The binder covered a patch on a DUF111 family protein from Caldivirga, where one face of a helix offered hydrophobic and basic side chains and a nearby polar loop led into another helix. The binder was a 66-residue minibinder. None of the designs was made or tested, so all structures and effects on binding are predictions.

Target sequence: MDLDYGGLGRQIDSMIRLSVLRNLEDLESSVEGVVEIIAEALNVERPRVIATVNEVNECGRFDAGLCSTVMGLYVVNNPTIIINYRANLTTLLHLLAHHLQALEVGRNRYVQVRDAEELRLPWDVRPLEVNATVRSIRLAKGIPQRVFKVWNEEVRPVSKRIEEAVNRVRALMVHLSKGVESAMANNWTY

Starting binder: MKKTYEVDFDAGTVTDAETKELVAFVDPDDNDDPYNPGDLVVIGDVSDAVILDIHRAVLEAKARLN

In silico complex, binder last:
Amino acid sequence: MDLDYGGLGRQIDSMIRLSVLRNLEDLESSVEGVVEIIAEALNVERPRVIATVNEVNECGRFDAGLCSTVMGLYVVNNPTIIINYRANLTTLLHLLAHHLQALEVGRNRYVQVRDAEELRLPWDVRPLEVNATVRSIRLAKGIPQRVFKVWNEEVRPVSKRIEEAVNRVRALMVHLSKGVESAMANNWTY
Amino acid sequence: MKKTYEVDFDAGTVTDAETKELVAFVDPDDNDDPYNPGDLVVIGDVSDAVILDIHRAVLEAKARLN
Repeated sequence: MDLDYGGLGRQIDSMIRLSVLRNLEDLESSVEGVVEIIAEALNVERPRVIATVNEVNECGRFDAGLCSTVMGLYVVNNPTIIINYRANLTTLLHLLAHHLQALEVGRNRYVQVRDAEELRLPWDVRPLEVNATVRSIRLAKGIPQRVFKVWNEEVRPVSKRIEEAVNRVRALMVHLSKGVESAMANNWTY
Repeated sequence: MKKTYEVDFDAGTVTDAETKELVAFVDPDDNDDPYNPGDLVVIGDVSDAVILDIHRAVLEAKARLN
């Protein structure tokens, strides 16, 4: 009686991926809670939050070939923060700094300036990004103390569970690839 | 003379290299984003230029770990 090891591996993979999706919902809810605390303290509109396992790339036209990965993206329409599960509080505060920039100068003006800077400058010298870096550091000093507690006690544990599940999927995919290679080698031994 | 900073990730500190004054706390996380210093808390009411110099020093020190 032949066991279907490929089928078992696919079933386990599906269960782990479903767990990742559930943990992403928890991450999204936890980060939304942090954003709500900060937005209330700043008396500003709360942006939406989308959590992802995907690397979020933000490449300007000038530096497209030098982009690596970034852990988040601020989308000005229906203002939304997209955040990778590995992002830290610094990433979140940087994206909130962009939200504040957009609120202060207006959405259309913010987009015009952002697009012009992305066309002409590397990320680390764009005035909007330099400003967001400074503001994120100043925000960290001025936000309610409980934000750090919520981040460490509610957000980070979920991020770690997602990371563990992602690593198990990667390890399983490597194992399945070796099993397929072995089966093909046995059939090909002619 | 341009200020330089010593970054000690084991202690979680950033100090002025000349005066040895503590200027920031840093907790480097385990992500490999080259634009993210980890959790950085700058001490005192300092200028934007000082904040950016500290931020750059931490990013440079993080890059040396990789």

At the start, the binder's Val42, Ile51, Leu52 and His55 covered the helical face, from Val130 to Arg138 of the target. An aspartate-rich binder loop lay against the target's Arg86, Asn88, Thr90 and Thr91.

The first mutant had asparagine in place of the binder's Val42, and was predicted to stick to the target less tightly. The valine, on the fourth strand, had rested against the target's Ile137, whereas the mutant could not be placed reliably. A polar amide was probably a poor partner for that hydrocarbon side chain.

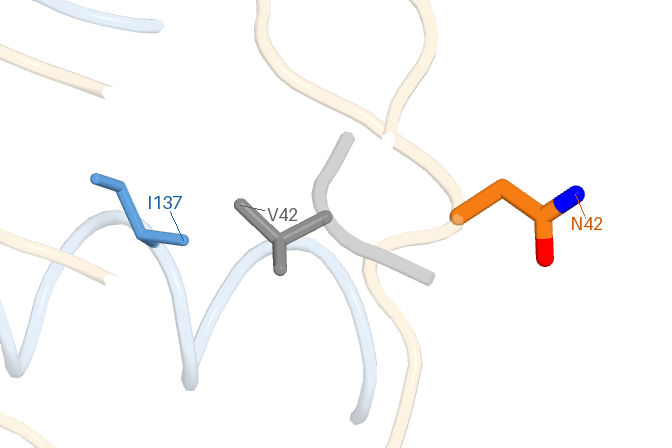
Asparagine in place of Val42 near the target's Ile137, laid onto the earlier pose, with the old side chain gray, the new one orange and the target blue. These views use one predicted model apiece and draw its polar contacts as dashes; the description keeps to bonds found in a majority of the models.

With methionine in place of the binder's Asp33, predicted binding was preserved. The loop aspartate had only grazed the target's Thr69, Val70 and Met71, while methionine settled against Thr69 and Met71. Elsewhere the binder's Asp39 gained hydrogen bonds to the target backbone, but its Tyr35 and Pro37 lost their packing. Gains and losses may have cancelled, and the mutation was not kept.

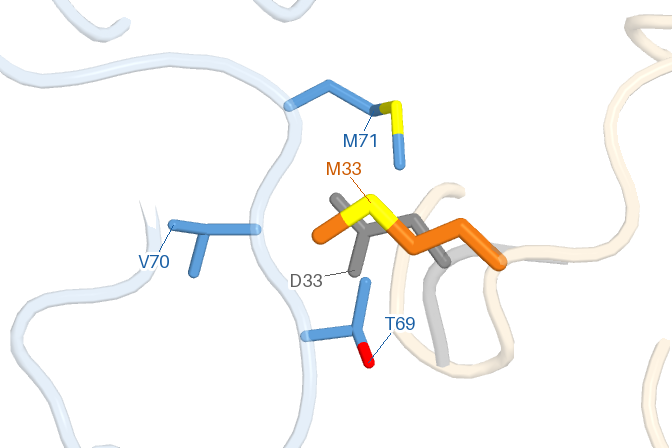
Methionine in place of Asp33, with the target's Thr69, Val70 and Met71.

A mutant with leucine in place of Pro34 and aspartate in place of Gly44, both in binder loops, was computed to underperform the starting design. Leucine, like proline, only skimmed the target near Thr69, and position 44 kept its backbone hydrogen bond to the target's Lys141. These contacts did not explain the loss, though proline and glycine may have helped shape their loops.

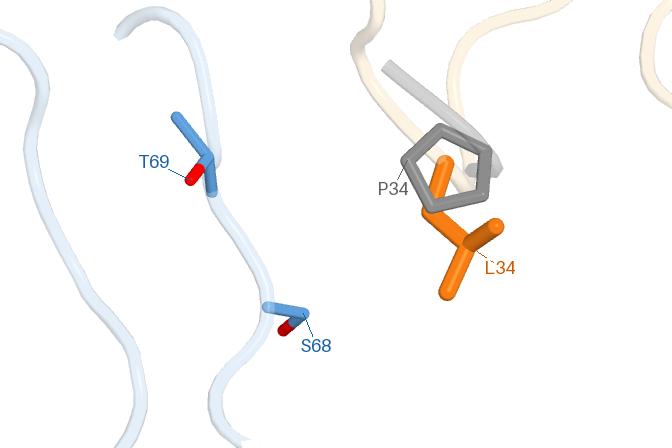
Leucine in place of Pro34, with the target's Ser68 and Thr69.

Tyrosine in place of the binder's Val42 greatly reduced predicted affinity. Where valine had fitted against the target's Ile137, the mutant had no dependable binding position. Together with the asparagine result, this suggested that the site needed a compact, nonpolar side chain, perhaps also with the beta branching that suits a strand.

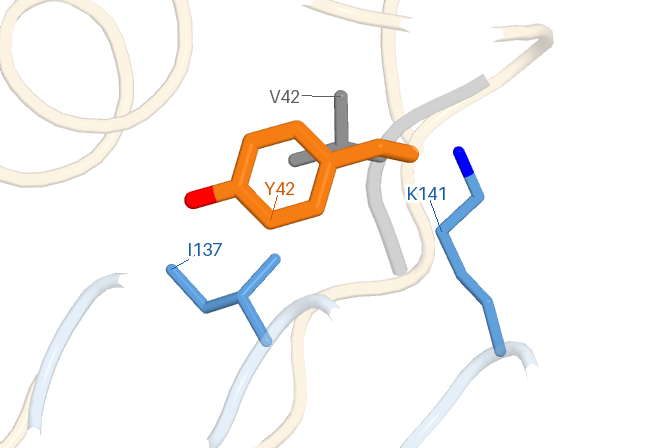
Tyrosine in place of Val42, laid onto the earlier pose beside the target's Ile137 and Lys141.

Lysine in place of Leu40, with threonine in place of Asp45, was predicted to make the binder hold on far less tightly. The strand leucine had lightly brushed the target's Thr90 and Ile137, and the loop aspartate its Arg138 and Lys141. The mutant's placement was uncertain. Adding positive charge and removing negative charge near a basic surface may have hurt, but neither mutation was tried alone.

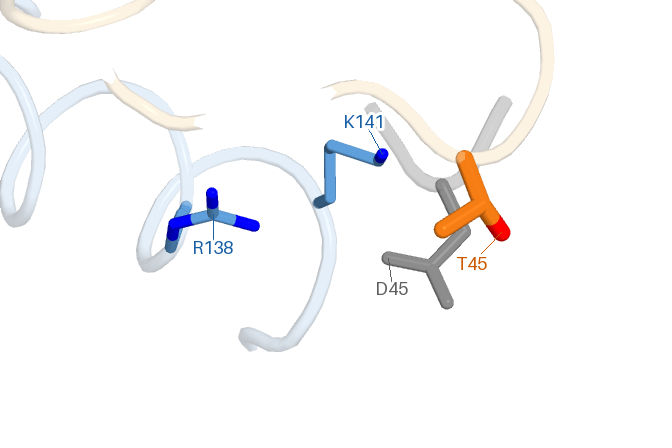
Threonine in place of Asp45, laid onto the earlier pose beside the target's Arg138 and Lys141.

With leucine in place of the binder's Gly38 and glutamine in place of its Ile51, modelled binding was severely impaired. The loop glycine's backbone had hydrogen-bonded to the target's Thr90, and the helical isoleucine had nestled among the target's Val134, Ile137 and Arg138. No convincing complex emerged. Crowding in the loop, a polar group in the hydrophobic patch, or both could have been responsible.

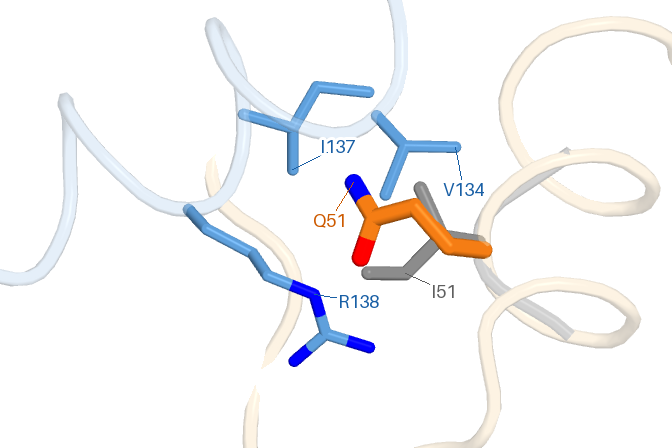
Glutamine in place of Ile51, laid onto the earlier pose beside the target's Val134, Ile137 and Arg138.

Given threonines in place of Val50 and Val58 on its helix, the binder was predicted to outperform the starting design. Neither position held a lasting contact with the target before or after, so the effect was presumably indirect. The binder's Asn31 and Asp39 gained hydrogen bonds to the target backbone at Arg86 and Leu89, respectively, while its Pro37 lost contact with the target's Thr90. This mutant became the best design so far.

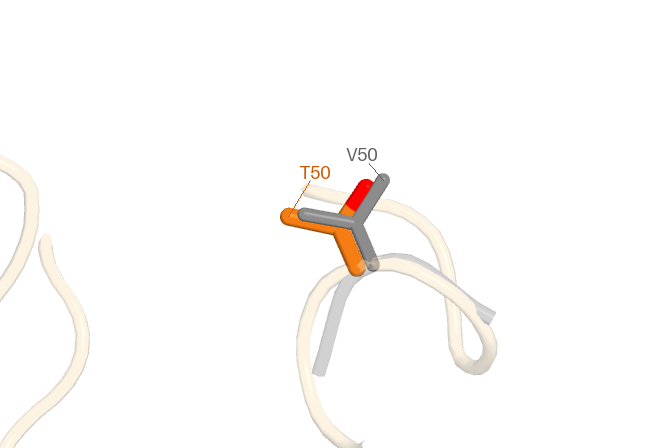
Threonine in place of Val50, with no target residue near enough to draw.

Alanine in place of the binder's Asp29 greatly enhanced predicted affinity. The loop aspartate had leaned on and hydrogen-bonded to the target's Asn88, which alanine hardly reached, so contacts did not account for the gain. Possibly the hydrogen bond had not repaid the cost of partly burying a charge in an already acidic loop. The alanine was carried forward with both threonines.

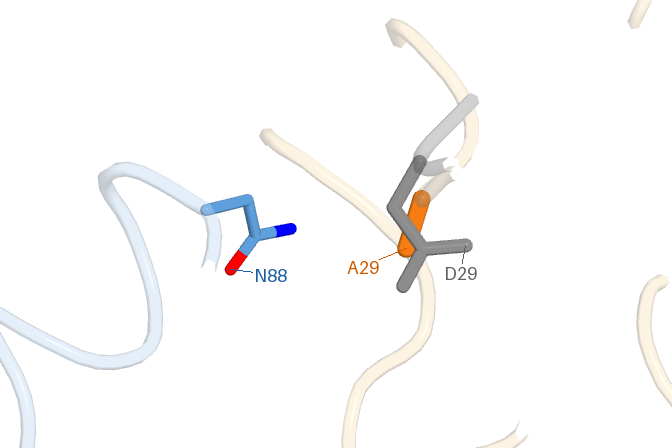
Alanine in place of Asp29, with the target's Asn88.

Glutamine in place of Asn31 and asparagine in place of Asp39 were predicted to loosen the binder's grip considerably. Asn31 had engaged the target's Met71 and Arg86 from the loop, but glutamine made no stable contact. Asp39, on the fourth strand, had hydrogen-bonded to the target's Asn88, Leu89 and Thr90, which asparagine only brushed. A carboxylate suits the exposed backbone amides at the start of a helix, so its loss plausibly mattered, although the two mutations were not separated.

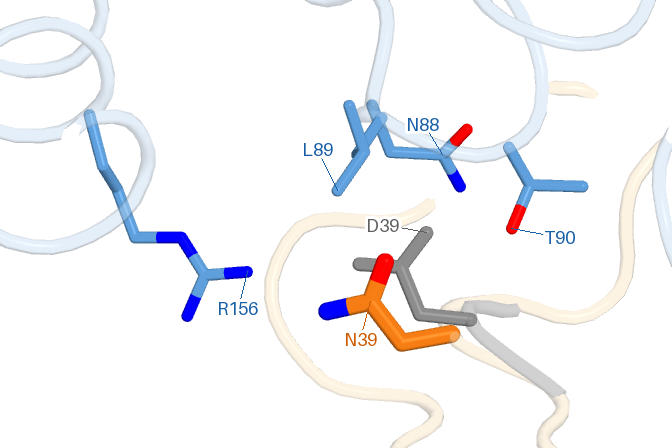
Asparagine in place of Asp39, with the target's Asn88, Leu89, Thr90 and Arg156.

With glutamate in place of the binder's Asp27 and leucine in place of its His55, computed binding was badly impaired. Either acid on the third strand formed a salt bridge with the target's Arg156. On the helix, histidine had spanned the target's Thr133 and Ile137, but leucine reached only Thr133. The binder's Asp30 also lost its backbone hydrogen bond to the target's Arg86. These losses may have contributed, and the pair was dropped.

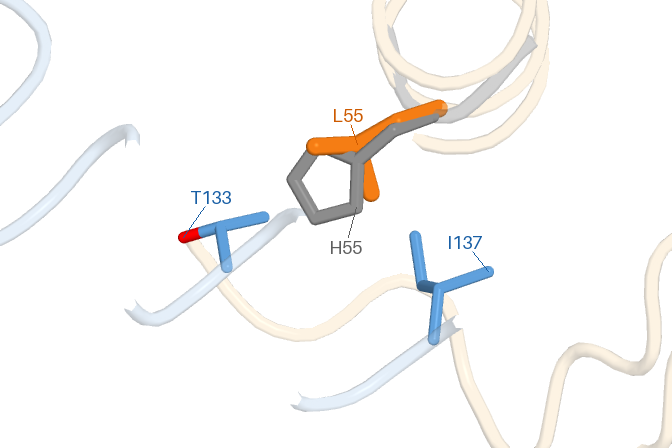
Leucine in place of His55, with the target's Thr133 and Ile137.

Another mutant paired glutamate in place of Asp27 with isoleucine in place of Val41, and was predicted to outperform the best design so far. The salt bridge to the target's Arg156 persisted. Valine on the fourth strand had made no consistent contact, whereas isoleucine, one carbon larger, reached the target's Ala140 and Phe148. That hydrophobic packing was a plausible source of the gain, though neither mutation was isolated. Both were kept.

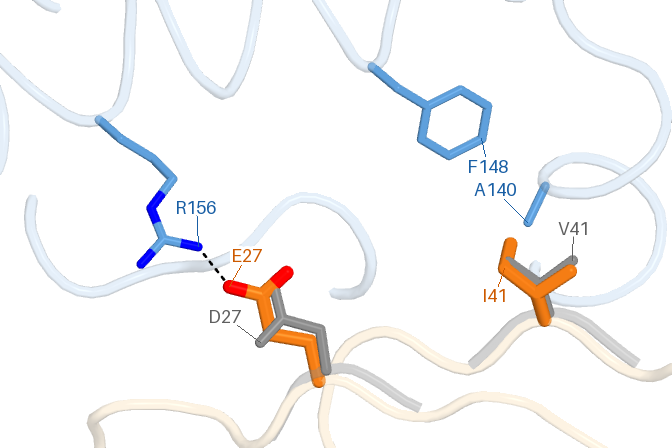
Isoleucine in place of Val41 and glutamate in place of Asp27, with the target's Ala140, Phe148 and Arg156.

Glutamate in place of the binder's Asp33, with phenylalanine in place of its Leu52, sharply reduced expected affinity. The loop aspartate had touched the target's Val70 and hydrogen-bonded to its Met71 backbone, while the helical leucine had fitted among the target's Val130, Thr133 and Val134. The mutant could not be positioned with confidence, perhaps because one or both larger side chains did not fit.

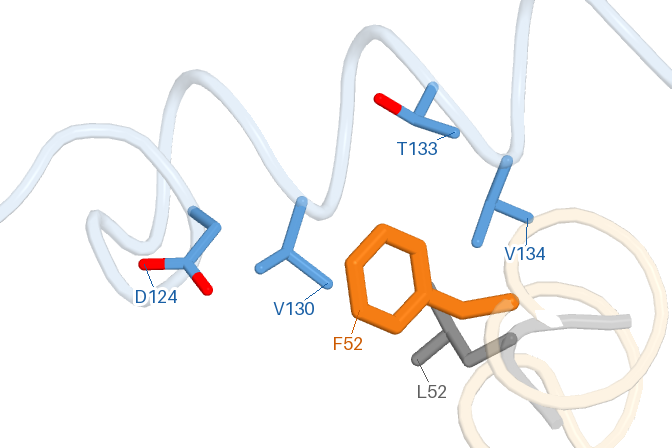
Phenylalanine in place of Leu52, laid onto the earlier pose beside the target's Asp124, Val130, Thr133 and Val134.

Lysine in place of Tyr35 and glutamine in place of Asn36, both in the loop, were predicted to make the binder stick less tightly. Lysine kept tyrosine's contact with the target's Trp123, touched its Val70 and formed a salt bridge with its Glu58. Glutamine retained the hydrogen bonds to the target's Asn88 and Thr91. The contacts left the decline unexplained, though more flexible side chains may have cost more to hold still.

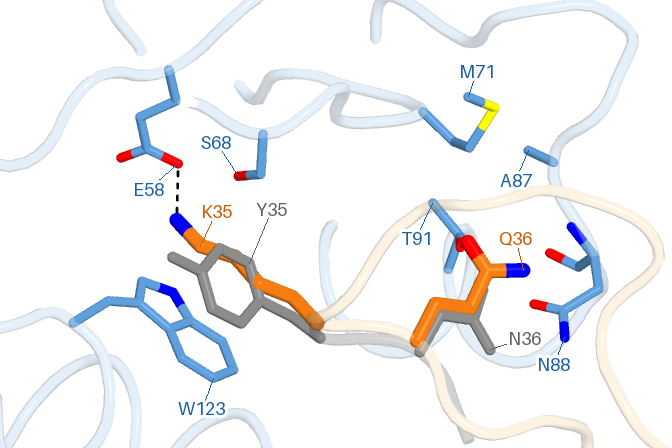
Lysine in place of Tyr35 and glutamine in place of Asn36, with target residues including Glu58, Asn88, Thr91 and Trp123.

With proline in place of the binder's Asn36, predicted binding was heavily impaired. Proline lay against the target's Asn88 but could not replace asparagine's hydrogen bonds to that residue and Thr91. The binder's Asp30 also lost its backbone bond to the target's Arg86, suggesting a shifted loop. New packing between the binder's Leu40 and the target's Ile137 did not compensate.

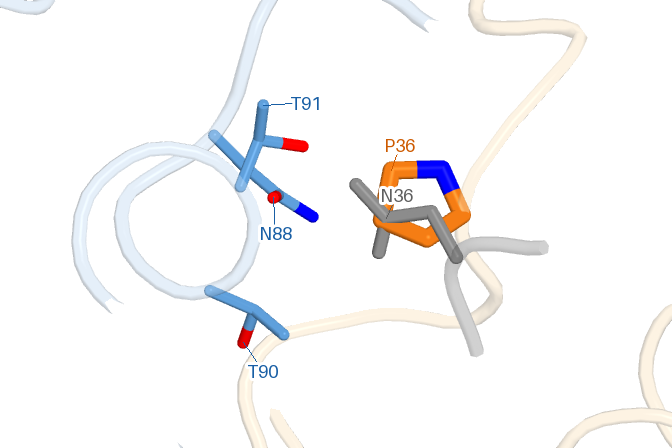
Proline in place of Asn36, with the target's Asn88, Thr90 and Thr91.

With phenylalanine in place of Leu40, the modelled binder performed like the best design so far. The strand leucine had only skirted the target's Thr90, Ile137 and Ala140, while the ring rested on Ile137. The extra contact apparently added little, and leucine stayed.

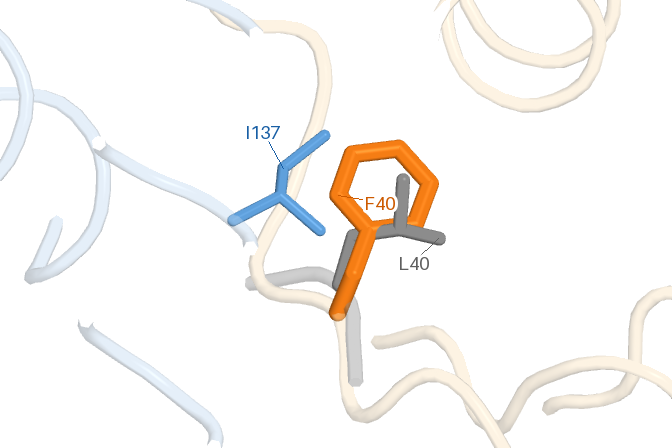
Phenylalanine in place of Leu40, with the target's Ile137.

The best design overall carried Glu27, Ala29, Ile41, Thr50 and Thr58. It was predicted to bind far better than the starting design, through a confidently modelled interface.

Final binder: MKKTYEVDFDAGTVTDAETKELVAFVEPADNDDPYNPGDLIVIGDVSDATILDIHRATLEAKARLN

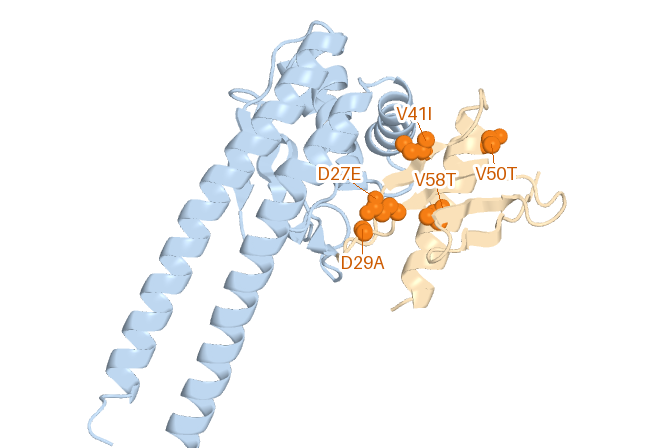
The final complex, with the target pale blue, the binder pale orange and the side chains changed from the start as orange spheres.

On the target's helical face, the predictions favored fitted aliphatic side chains: the binder's Val42, Ile51 and Leu52 over the target's Val130, Val134 and Ile137, with binder His55 alongside and Ile41 reaching the target's Ala140 and Phe148. Against the target's stretch from Arg86 to Thr91, they favored short hydrogen-bonding side chains, the binder's Asn31, Asn36 and Asp39, but alanine over aspartate at position 29. Acids at binder positions 27 and 48 paired with the target's Arg156 and Arg138, and the threonine pair at 50 and 58 helped without steady contact. The predictions disfavored a polar or bulky residue at binder position 42 and proline at 36. On the weaker evidence of paired mutations, they also argued against neutralizing Asp39, making Ile51 polar, enlarging Leu52, putting leucine at 55 or shifting the binder's charge toward positive beside the target's basic helix.